A binder for this site on an archaeal polyketide cyclase faced a mixed chemical surface, with hydrophobic side chains on the strands interspersed among acidic and basic ones. Covering such a surface means excluding water from nonpolar groups while leaving charged groups either solvated or paired.

The target sequence was: MPQFSFEKITTADRNTVYKIFSDYENYQKISSEFFPSIRIRSVRDNVAVVEEHLILGDDEFVIMAKHVTNEPVLHDVFVIGGDAKGSHIQEQFIEIPQGTKILVDVDFKLKGKMKIGGMFSKNRYLQNYEEILDNFIKIAEN

The starting design, a helical minibinder of 80 residues, was: DRAELRRLERRADRVAEQMRDVRKREKRRARRGEPPSPALSRELARLERRVSRLFDQMLEVGPPYLVDNSEEIYEEGKRQ

Predicted structure:
């Protein structure tokens, strides 16, 4: 059960950063290498169910993800179906004098062959995920 | 209903595994310097449609508790 946490700091204002990080419809366009497919299944108020195809560490995850937004403070992603069911990602956005601090908590639930490989691929998953977020930050700063 | 949801989940897992096998075949072709295969691309698209239909069925059969208990799924995992 790989868990990892990290933080990112950016000069972009919190509202701008939040909109980029929570705009799942745009993930495929801005990170197509990591998100080869995104399909919106339902949206109701601040809750959306999204089919995501996500590539981390040369592994493709086919997931049904529940996005819960509390703009501009919190973005939660709960994996409710498919690969890695039971996983949770939380992004917390905090105003600081220099811009925005983003606290990221990832709890990945792997199963089957991915569970075995995931023990050795944890650093690559973290590295790939941080690359995705670094690109989001770059966009928010422009 | 719960039995039907688990059946759909297992079918979706099998389709996802098939998709991974197709992508592995393309990766092996790429390592050999071969161009992308239109046949494998079409197969991947078919599998993607199949998993999407299974997800639709899971949402129809899997009632609010599937969506509502995502935090419970997470919290149970944390106890490990």
């Amino acid at each position: 059960m790989p868990q990892f946490s990290f933080e990112k700091i950016t000069t972009a204002d919190r509202n701008t950063v939040y909109k980029i990080f929570s705009d799942y419809e745009n993930y495929q366009k801005i990170s197509s290498e990591f998100f080869p497919s995104i399909r919106i299944r339902s949206v109701r108020d601040n809750v959306a169910v999204v089919e995501e195809h996500l590539i981390l560490g040369d592994d493709e995850f086919v997931i049904m993800a529940k996005h819960v937004t509390n703009e501009p403070v919190l973005h939660d992603v709960f994996v409710i179906g498919g690969d890695a069911k039971g996983s949770h990602i939380q992004e917390q956005f905090i105003e600081i004098p220099q811009g925005t601090k983003i606290l990221v908590d990832v709890d990945f639930k792997l199963k089957g062959k991915m569970k075995i490989g995931g023990m050795f691929s944890k650093n690559r998953y973290l590295q790939n995920y941080e690359e995705i977020l670094d690109n989001f930050i770059k966009i928010a700063e422009n | 209903d719960r039995a039907e949801l688990r059946r759909l989940e297992r079918r979706a897992d099998r389709v996802a595994e098939q998709m991974r096998d197709v992508r592995k075949r393309e990766k092996r072709r790429a390592r050999r310097g071969e161009p992308p295969s239109p046949a494998l691309s079409r197969e991947l698209a078919r599998l993607e449609r199949r998993v999407s239909r299974l997800f639709d069925q899971m949402l129809e059969v899997g009632p609010p508790y599937l969506v509502d208990n995502s935090e419970e799924i997470y919290e149970e995992g944390k106890r490990q």

All structures and outcomes described here were computed by a structure prediction model, not measured, and real binding may differ. Each mutant was built on and compared with the reference, the best design up to that point.

The first mutant changed phenylalanine 55 to arginine and tyrosine 74 to serine, both in the binder's second helix. Phe55 had rested against target Glu51, Val62, Ile63, Met64 and Gly82, and Tyr74 against target His88 and Asp107. Computed binding went down sharply, and the binder could not be placed with confidence. A charge on a largely nonpolar patch and the loss of aromatic packing were both plausible causes.

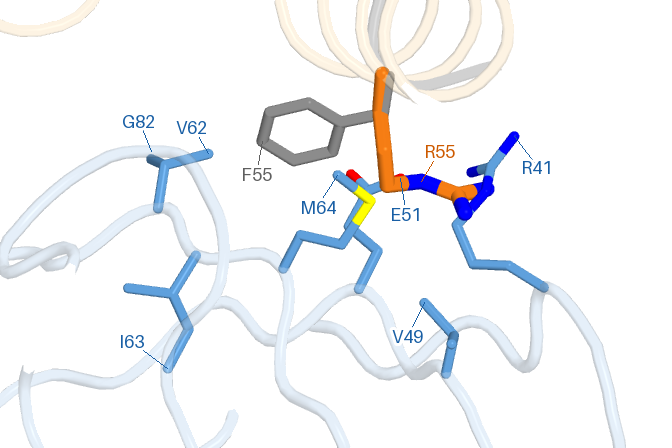
Phenylalanine 55 to arginine, overlaid on the reference pose near target Glu51, Val62 and Met64, with the old side chain gray, the new one orange and target residues blue. Here and below, any dashes link polar atoms that lie close in one sampled model; the description keeps to bonds found in a majority of the models.

In the first helix, arginine 23 was changed to lysine and lysine 27 to leucine. The original residues had formed salt bridges with target Glu60 and Asp58, respectively. The predicted effect was neutral, and the reference was retained. Lys23 preserved the bridge to Glu60, whereas Leu27 made no lasting contact, suggesting that the Asp58 pairing was dispensable.

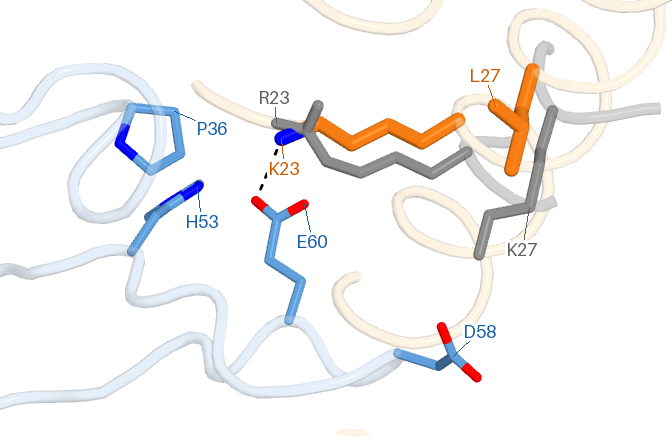
Arginine 23 to lysine and lysine 27 to leucine, with target Asp58 and Glu60.

The next mutant combined aspartate 13 to tyrosine with leucine 59 to isoleucine. Asp13, in the first helix, had lain near the like charge of target Asp83, while Leu59, in the second, had touched target Val49 and Met64. Computed binding fell, and no reliable pose emerged. Any relief of repulsion may have been outweighed by the bulk of tyrosine or the altered branching of isoleucine.

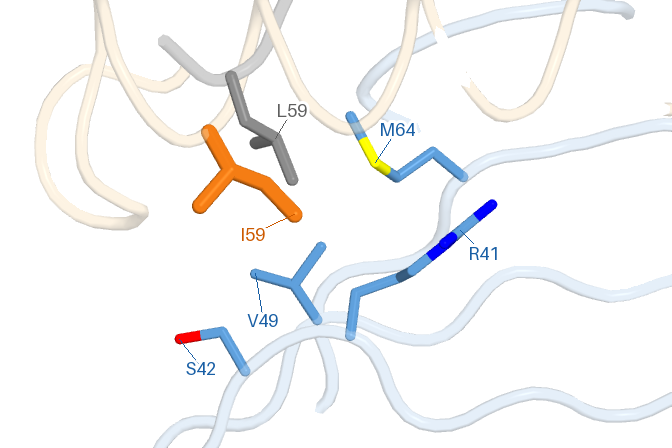
Leucine 59 to isoleucine, with target Val49 and Met64.

Alanine 16 to aspartate, in the first helix, was paired with tyrosine 74 to glutamine. Ala16 had contacted target Val62, and Tyr74 target His88 and Asp107. The predicted effect was strongly negative, leaving the binder's position uncertain. A carboxylate beside valine would be costly to desolvate, although removal of the tyrosine ring could equally have been responsible.

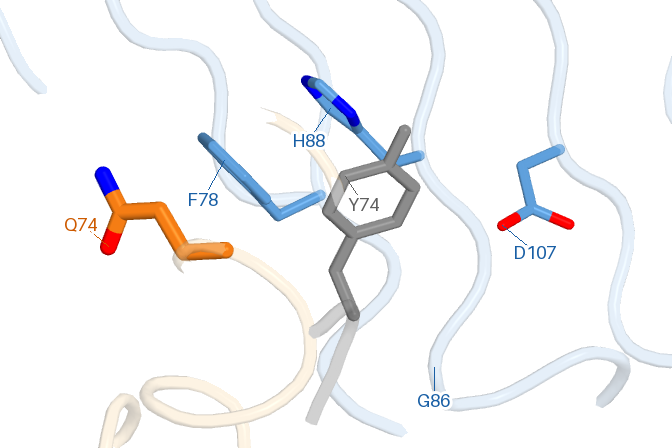
Tyrosine 74 to glutamine, overlaid on the reference pose near target His88 and Asp107.

Another mutant changed leucine 59 to alanine and valine 67 to leucine. Leu59 had covered target Val49 and Met64, and the backbone of Val67 had hydrogen-bonded to target Lys66. A large drop in computed binding followed, with no dependable model of the complex. Alanine was probably too short to replace the leucine packing, but its effect was not separated from the added bulk at position 67.

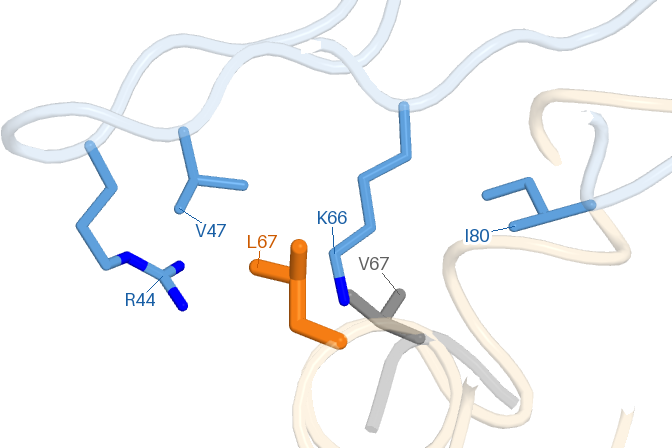
Valine 67 to leucine, overlaid on the reference pose near target Val47, Lys66 and Ile80.

Lysine 27 to arginine was then tested with glutamate 48 to isoleucine. Lys27 had paired with target Asp58, while Glu48, in the second helix, had only grazed target Ser37, Glu51 and His53. Computed binding was essentially unchanged, and neither mutation was kept. Arg27 hydrogen-bonded to the Asp58 backbone, Ile48 lay against His53, and binder Arg23 reached target Ile55. These contacts apparently did no more than replace what was lost.

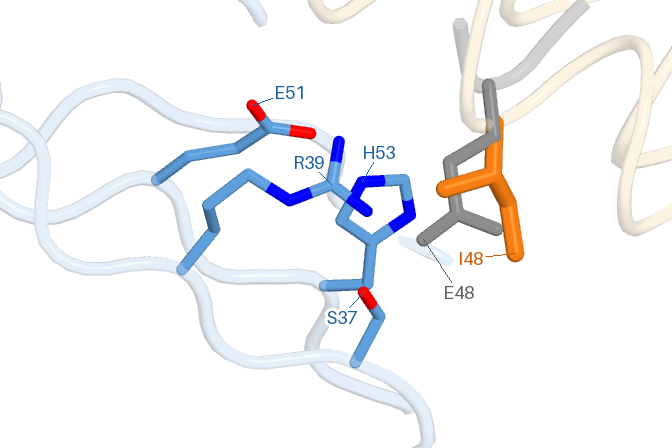
Glutamate 48 to isoleucine, with target Ser37, Glu51 and His53.

The following mutant carried glutamate 48 to tyrosine and serine 52 to glutamate. Unlike the lightly engaged Glu48, Ser52 had made hydrogen bonds to target Glu51 and, through its backbone, Arg41. The predicted effect was negative, and the interface could not be assigned reliably. Repulsion between the new glutamate and target Glu51 was a likely contributor, as was crowding by the tyrosine.

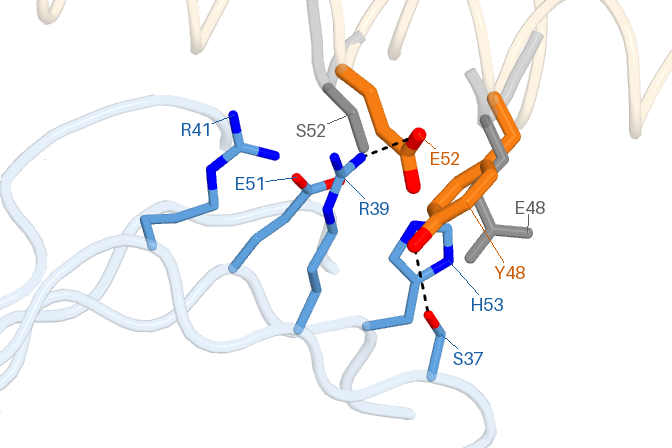
Glutamate 48 to tyrosine and serine 52 to glutamate, with target Arg41, Glu51 and His53.

Two charges in the first helix were reversed by changing glutamate 9 to arginine and glutamate 17 to arginine. Glu9 had formed a salt bridge with target Lys85, and Glu17 had brushed target Lys113. Computed binding declined steeply, without a trustworthy pose. Both mutations brought positive charge toward a target lysine, presumably turning attraction into repulsion.

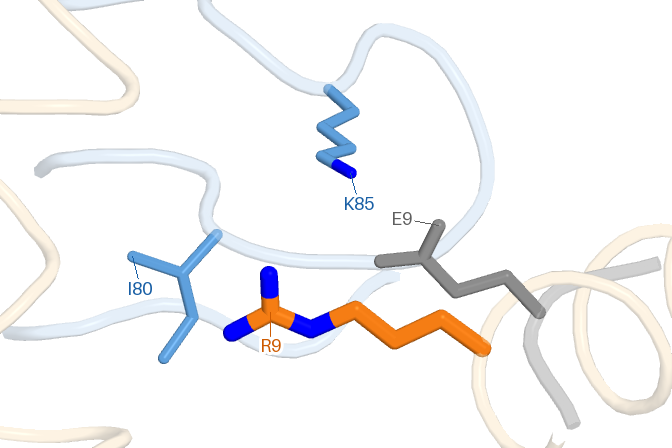
Glutamate 9 to arginine, with target Ile80 and Lys85.

Phenylalanine 55 to alanine and isoleucine 73 to valine each shortened a side chain in the second helix. Phe55 had occupied the patch around target Val62 and Met64, and Ile73 had leaned on target Lys85. The predicted effect was markedly negative, and the binder's placement became doubtful. Losing a whole ring seemed a likelier cause than losing a methyl group, though neither was tested alone.

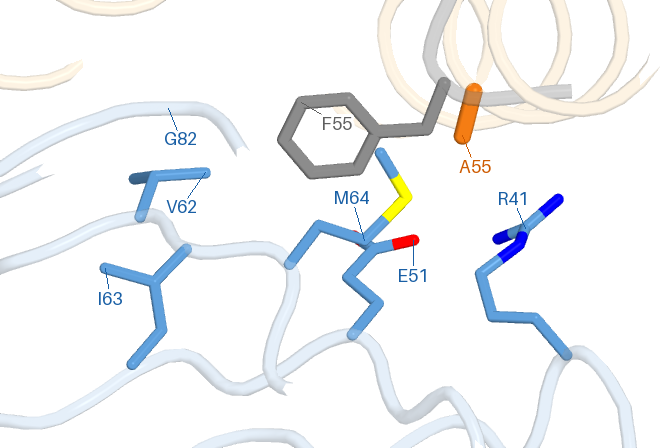
Phenylalanine 55 to alanine, overlaid on the reference pose near target Val62, Met64 and Gly82.

Glutamate 9 to arginine recurred alongside glutamate 71 to aspartate. Glu9 had paired with target Lys85, and Glu71 had lain against target Phe78. Computed binding went far down, and no credible arrangement was found. The similar result for both Arg9 mutants pointed to the Lys85 salt bridge, although each carried a second mutation.

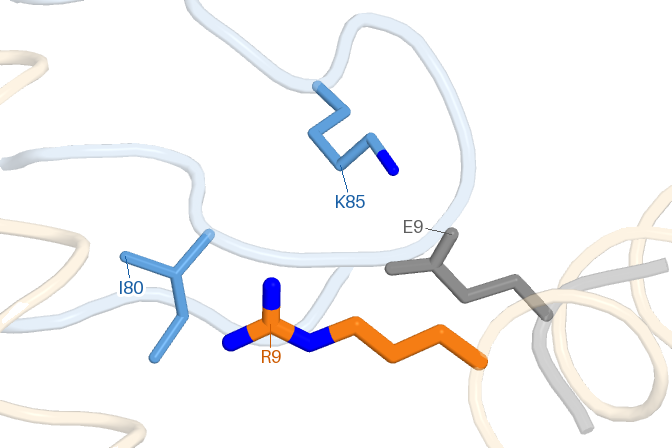
Glutamate 9 to arginine, beside target Ile80 and Lys85.

Leucine 59 to phenylalanine and leucine 66 to phenylalanine were introduced together. Leu59 had sat on target Val49 and Met64, whereas Leu66 had scarcely reached target Ile80. The predicted effect was severely negative, with the new contacts unresolved. One or both rings may have been too large. Smaller, differently branched and larger residues at position 59 had now all accompanied losses, consistent with a requirement for leucine's shape.

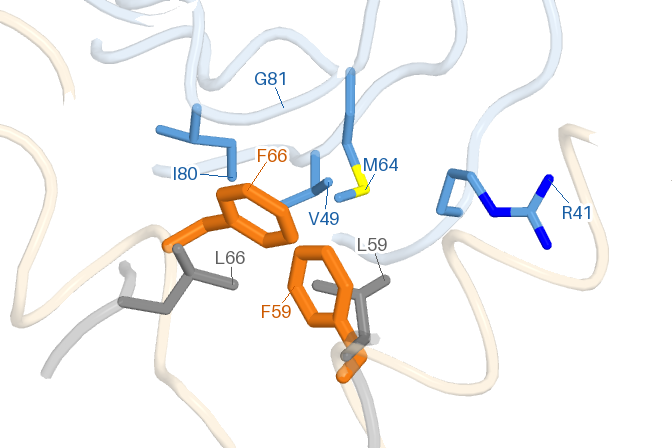
Leucines 59 and 66 to phenylalanine, overlaid on the reference pose near target Val49, Met64 and Ile80.

Also in the second helix, aspartate 56 to glutamate was combined with proline 63 to tyrosine. Asp56 had formed a salt bridge with target Arg41, and Pro63 had lacked a consistent partner. Computed binding went up, and this mutant became the reference. Tyr63 packed against target Arg44, while Glu56 only skimmed Arg41. Binder Met19 also lost its contact with target His53, and binder Lys27 its salt bridge. The gain may have come from laying a ring against arginine or from removing proline from a helix, but the two mutations were not separated.

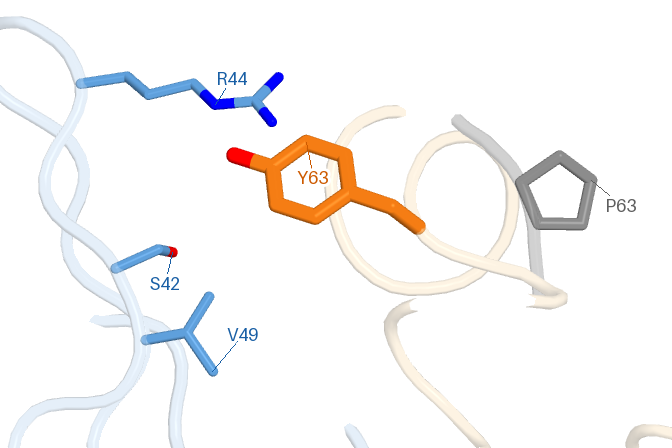
Proline 63 to tyrosine, with target Ser42, Arg44 and Val49.

On this background, tyrosine 63 was changed to glutamine and glutamate 71 to glutamine. Tyr63 had contacted target Arg44, and Glu71 had bridged to target Lys66 while touching Phe78. The predicted effect was negative. Gln63 found no stable partner, and Gln71 made only glancing contact with target Lys66 and Val68. Either the lost packing or the lost charge pair could have accounted for the decline.

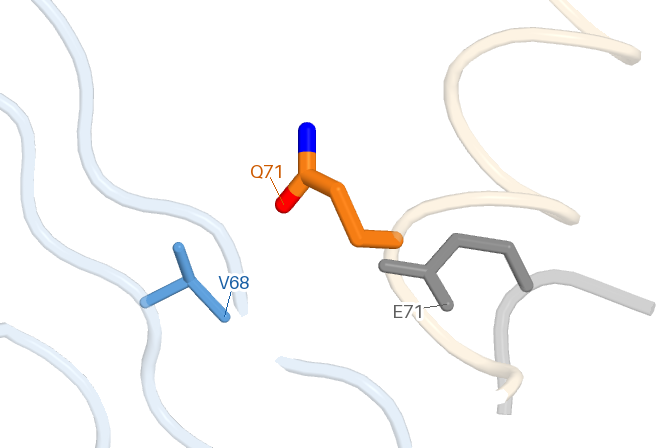
Glutamate 71 to glutamine near target Val68, with the reference binder overlaid on the new pose.

Arginine 53 to tryptophan came with serine 70 to threonine. Arg53 had made no persistent contact, whereas Ser70 had hydrogen-bonded to target Lys66 and touched Phe78. Computed binding stayed about level, so the reference stood. Trp53 remained unengaged, and Thr70 kept both interactions, probably because it retained a hydroxyl. Binder Ile73 gained contact with target Ile80, while Glu71 and Tyr74 lost packing against target Phe78 and Asp107, respectively.

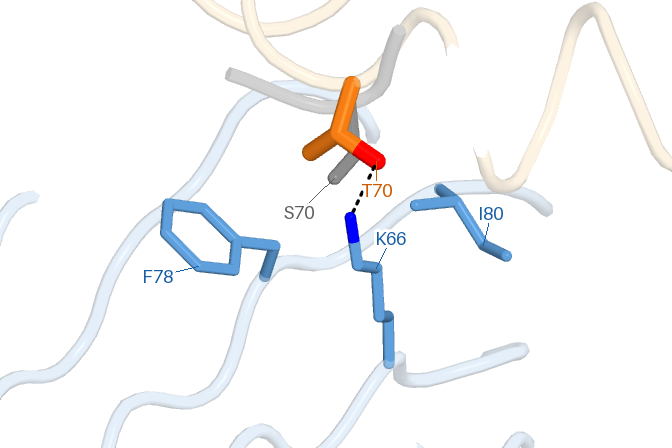
Serine 70 to threonine, with target Lys66, Phe78 and Ile80.

A further mutant changed leucine 66 to isoleucine and valine 67 to alanine. In the reference, Leu66 had rested on target Ile80, and the Val67 backbone had bonded to target Lys66. Computed binding dropped substantially. Both interactions nevertheless survived, and although binder Glu71 left target Phe78, the first helix gained contacts with target His53, Asp58 and Lys113. The contacts did not explain so large a loss.

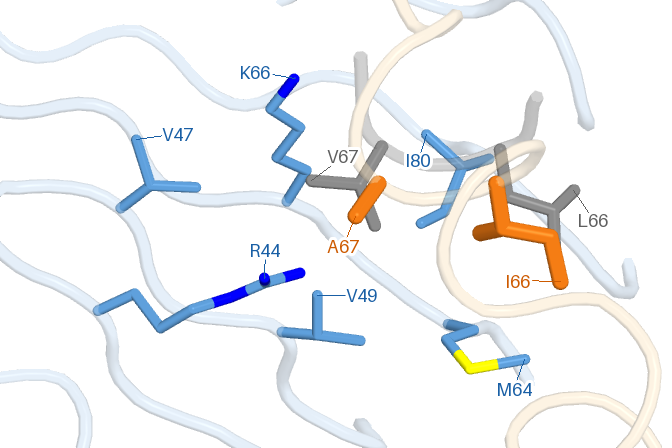
Leucine 66 to isoleucine and valine 67 to alanine, with target Val47, Lys66 and Ile80.

Valine 51 to leucine was tested with glycine 77 to arginine, near the binder's C terminus. Val51 had touched target Val62, and Gly77 had just reached target Lys109. Here the predicted effect was negative. Leu51 still met Val62 and Arg77 lay against Lys109, but binder Leu66 and Ser70 lost their packing, and binder Lys24 approached the like charge of target Lys113. The larger side chains may have shifted the binder.

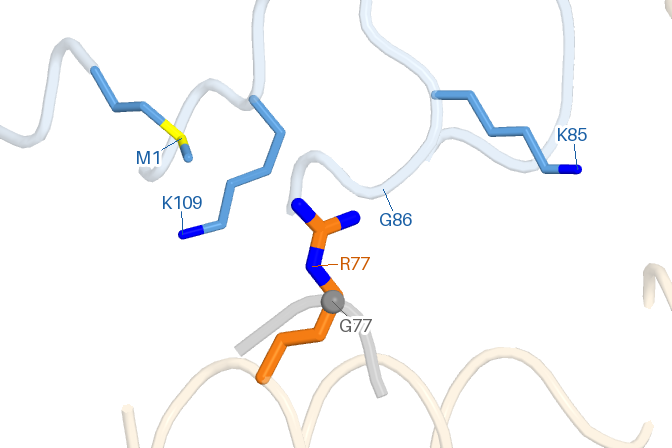
Glycine 77 to arginine near target Gly86 and Lys109, with the reference binder overlaid on the new pose.

Glycine 77 to arginine was also paired with isoleucine 73 to glutamate. Gly77 had bordered target Lys109, and Ile73 had contacted target Lys85. Little changed in computed binding, and the mutant was not carried forward. Glu73 had no regular partner, Arg77 sat near the positive Lys109, and binder Ser70 again lost packing, while Tyr74 gained a hydrogen bond to target His88. Arginine was thus tolerated in this context, which hinted that Leu51 had contributed to the preceding decline.

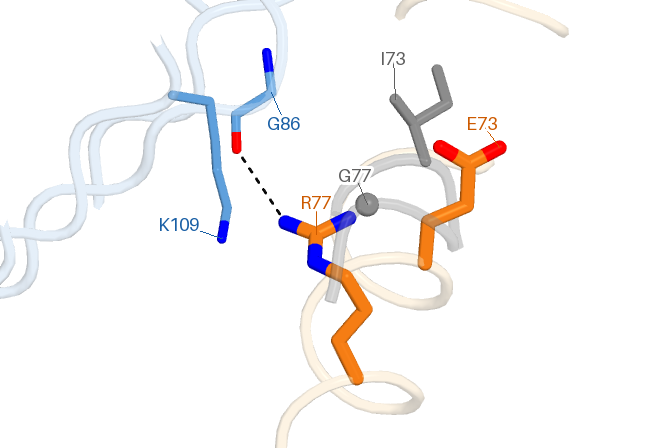
Glycine 77 to arginine and isoleucine 73 to glutamate near target Gly86 and Lys109, with the reference binder overlaid on the new pose.

Alanine 16 to leucine was combined with glycine 77 to serine. In the reference, these small residues had made only marginal contact with target Asp83 and Lys109, respectively. The predicted effect was positive, and both mutations were kept. Leu16 packed against target Val62 and Gly82, while Ser77 hydrogen-bonded to the backbone of target Gly86 and touched Lys109. Binder Val51 lost its contact with Val62, and Lys24 drew near target Lys113. Fuller hydrophobic coverage and the added hydrogen bond could each have contributed.

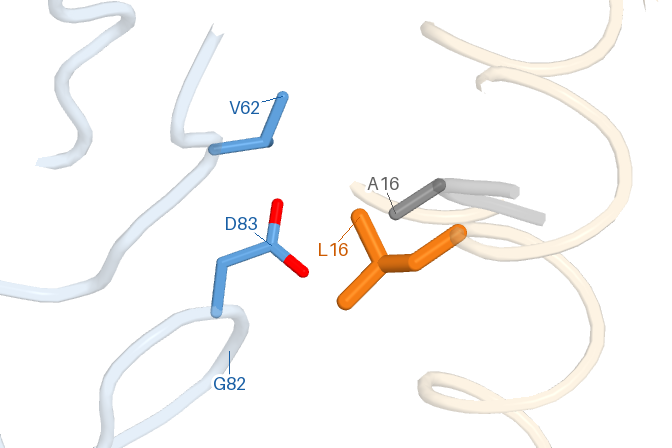
Alanine 16 to leucine, with target Val62, Gly82 and Asp83.

This mutant was the best design overall, with predicted binding far above that of the start and a confidently modelled interface. It carried alanine 16 to leucine, aspartate 56 to glutamate, proline 63 to tyrosine and glycine 77 to serine.

Its sequence was: DRAELRRLERRADRVLEQMRDVRKREKRRARRGEPPSPALSRELARLERRVSRLFEQMLEVGYPYLVDNSEEIYEESKRQ

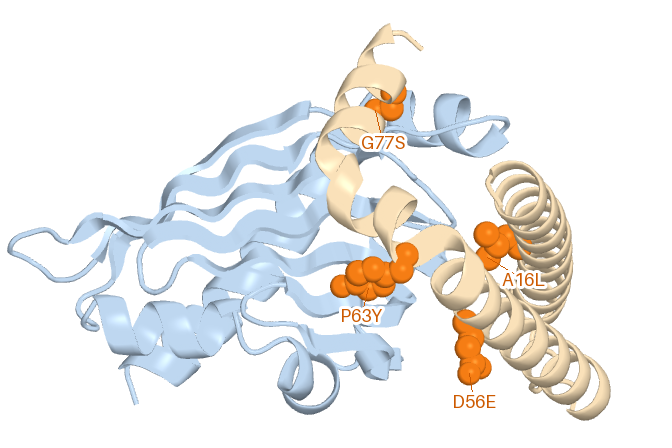
The final complex, with the target pale blue, the binder pale orange and side chains that differ from the start shown as orange spheres.

With the caveat that mutations were always paired, the predictions favored a hydrophobic center: binder Phe55 and Leu16 over target Val62 and Gly82, Leu59 over target Val49 and Met64, and Leu66 on target Ile80. Around it, they favored tyrosines at 63 and 74 against target Arg44 and His88, and small hydroxyl residues at 52, 70 and 77 to bond with target Glu51, Lys66 and the Gly86 backbone. Binder Glu9 and Arg20 supplied complementary charges for target Lys85 and Asp83, whereas positions 27 and 53 appeared permissive. The predictions disfavored designs that placed charge at 16, 52 or 55, reversed it at 9, removed the interfacial aromatic rings, or reshaped the side chains at 59, 66 and 67.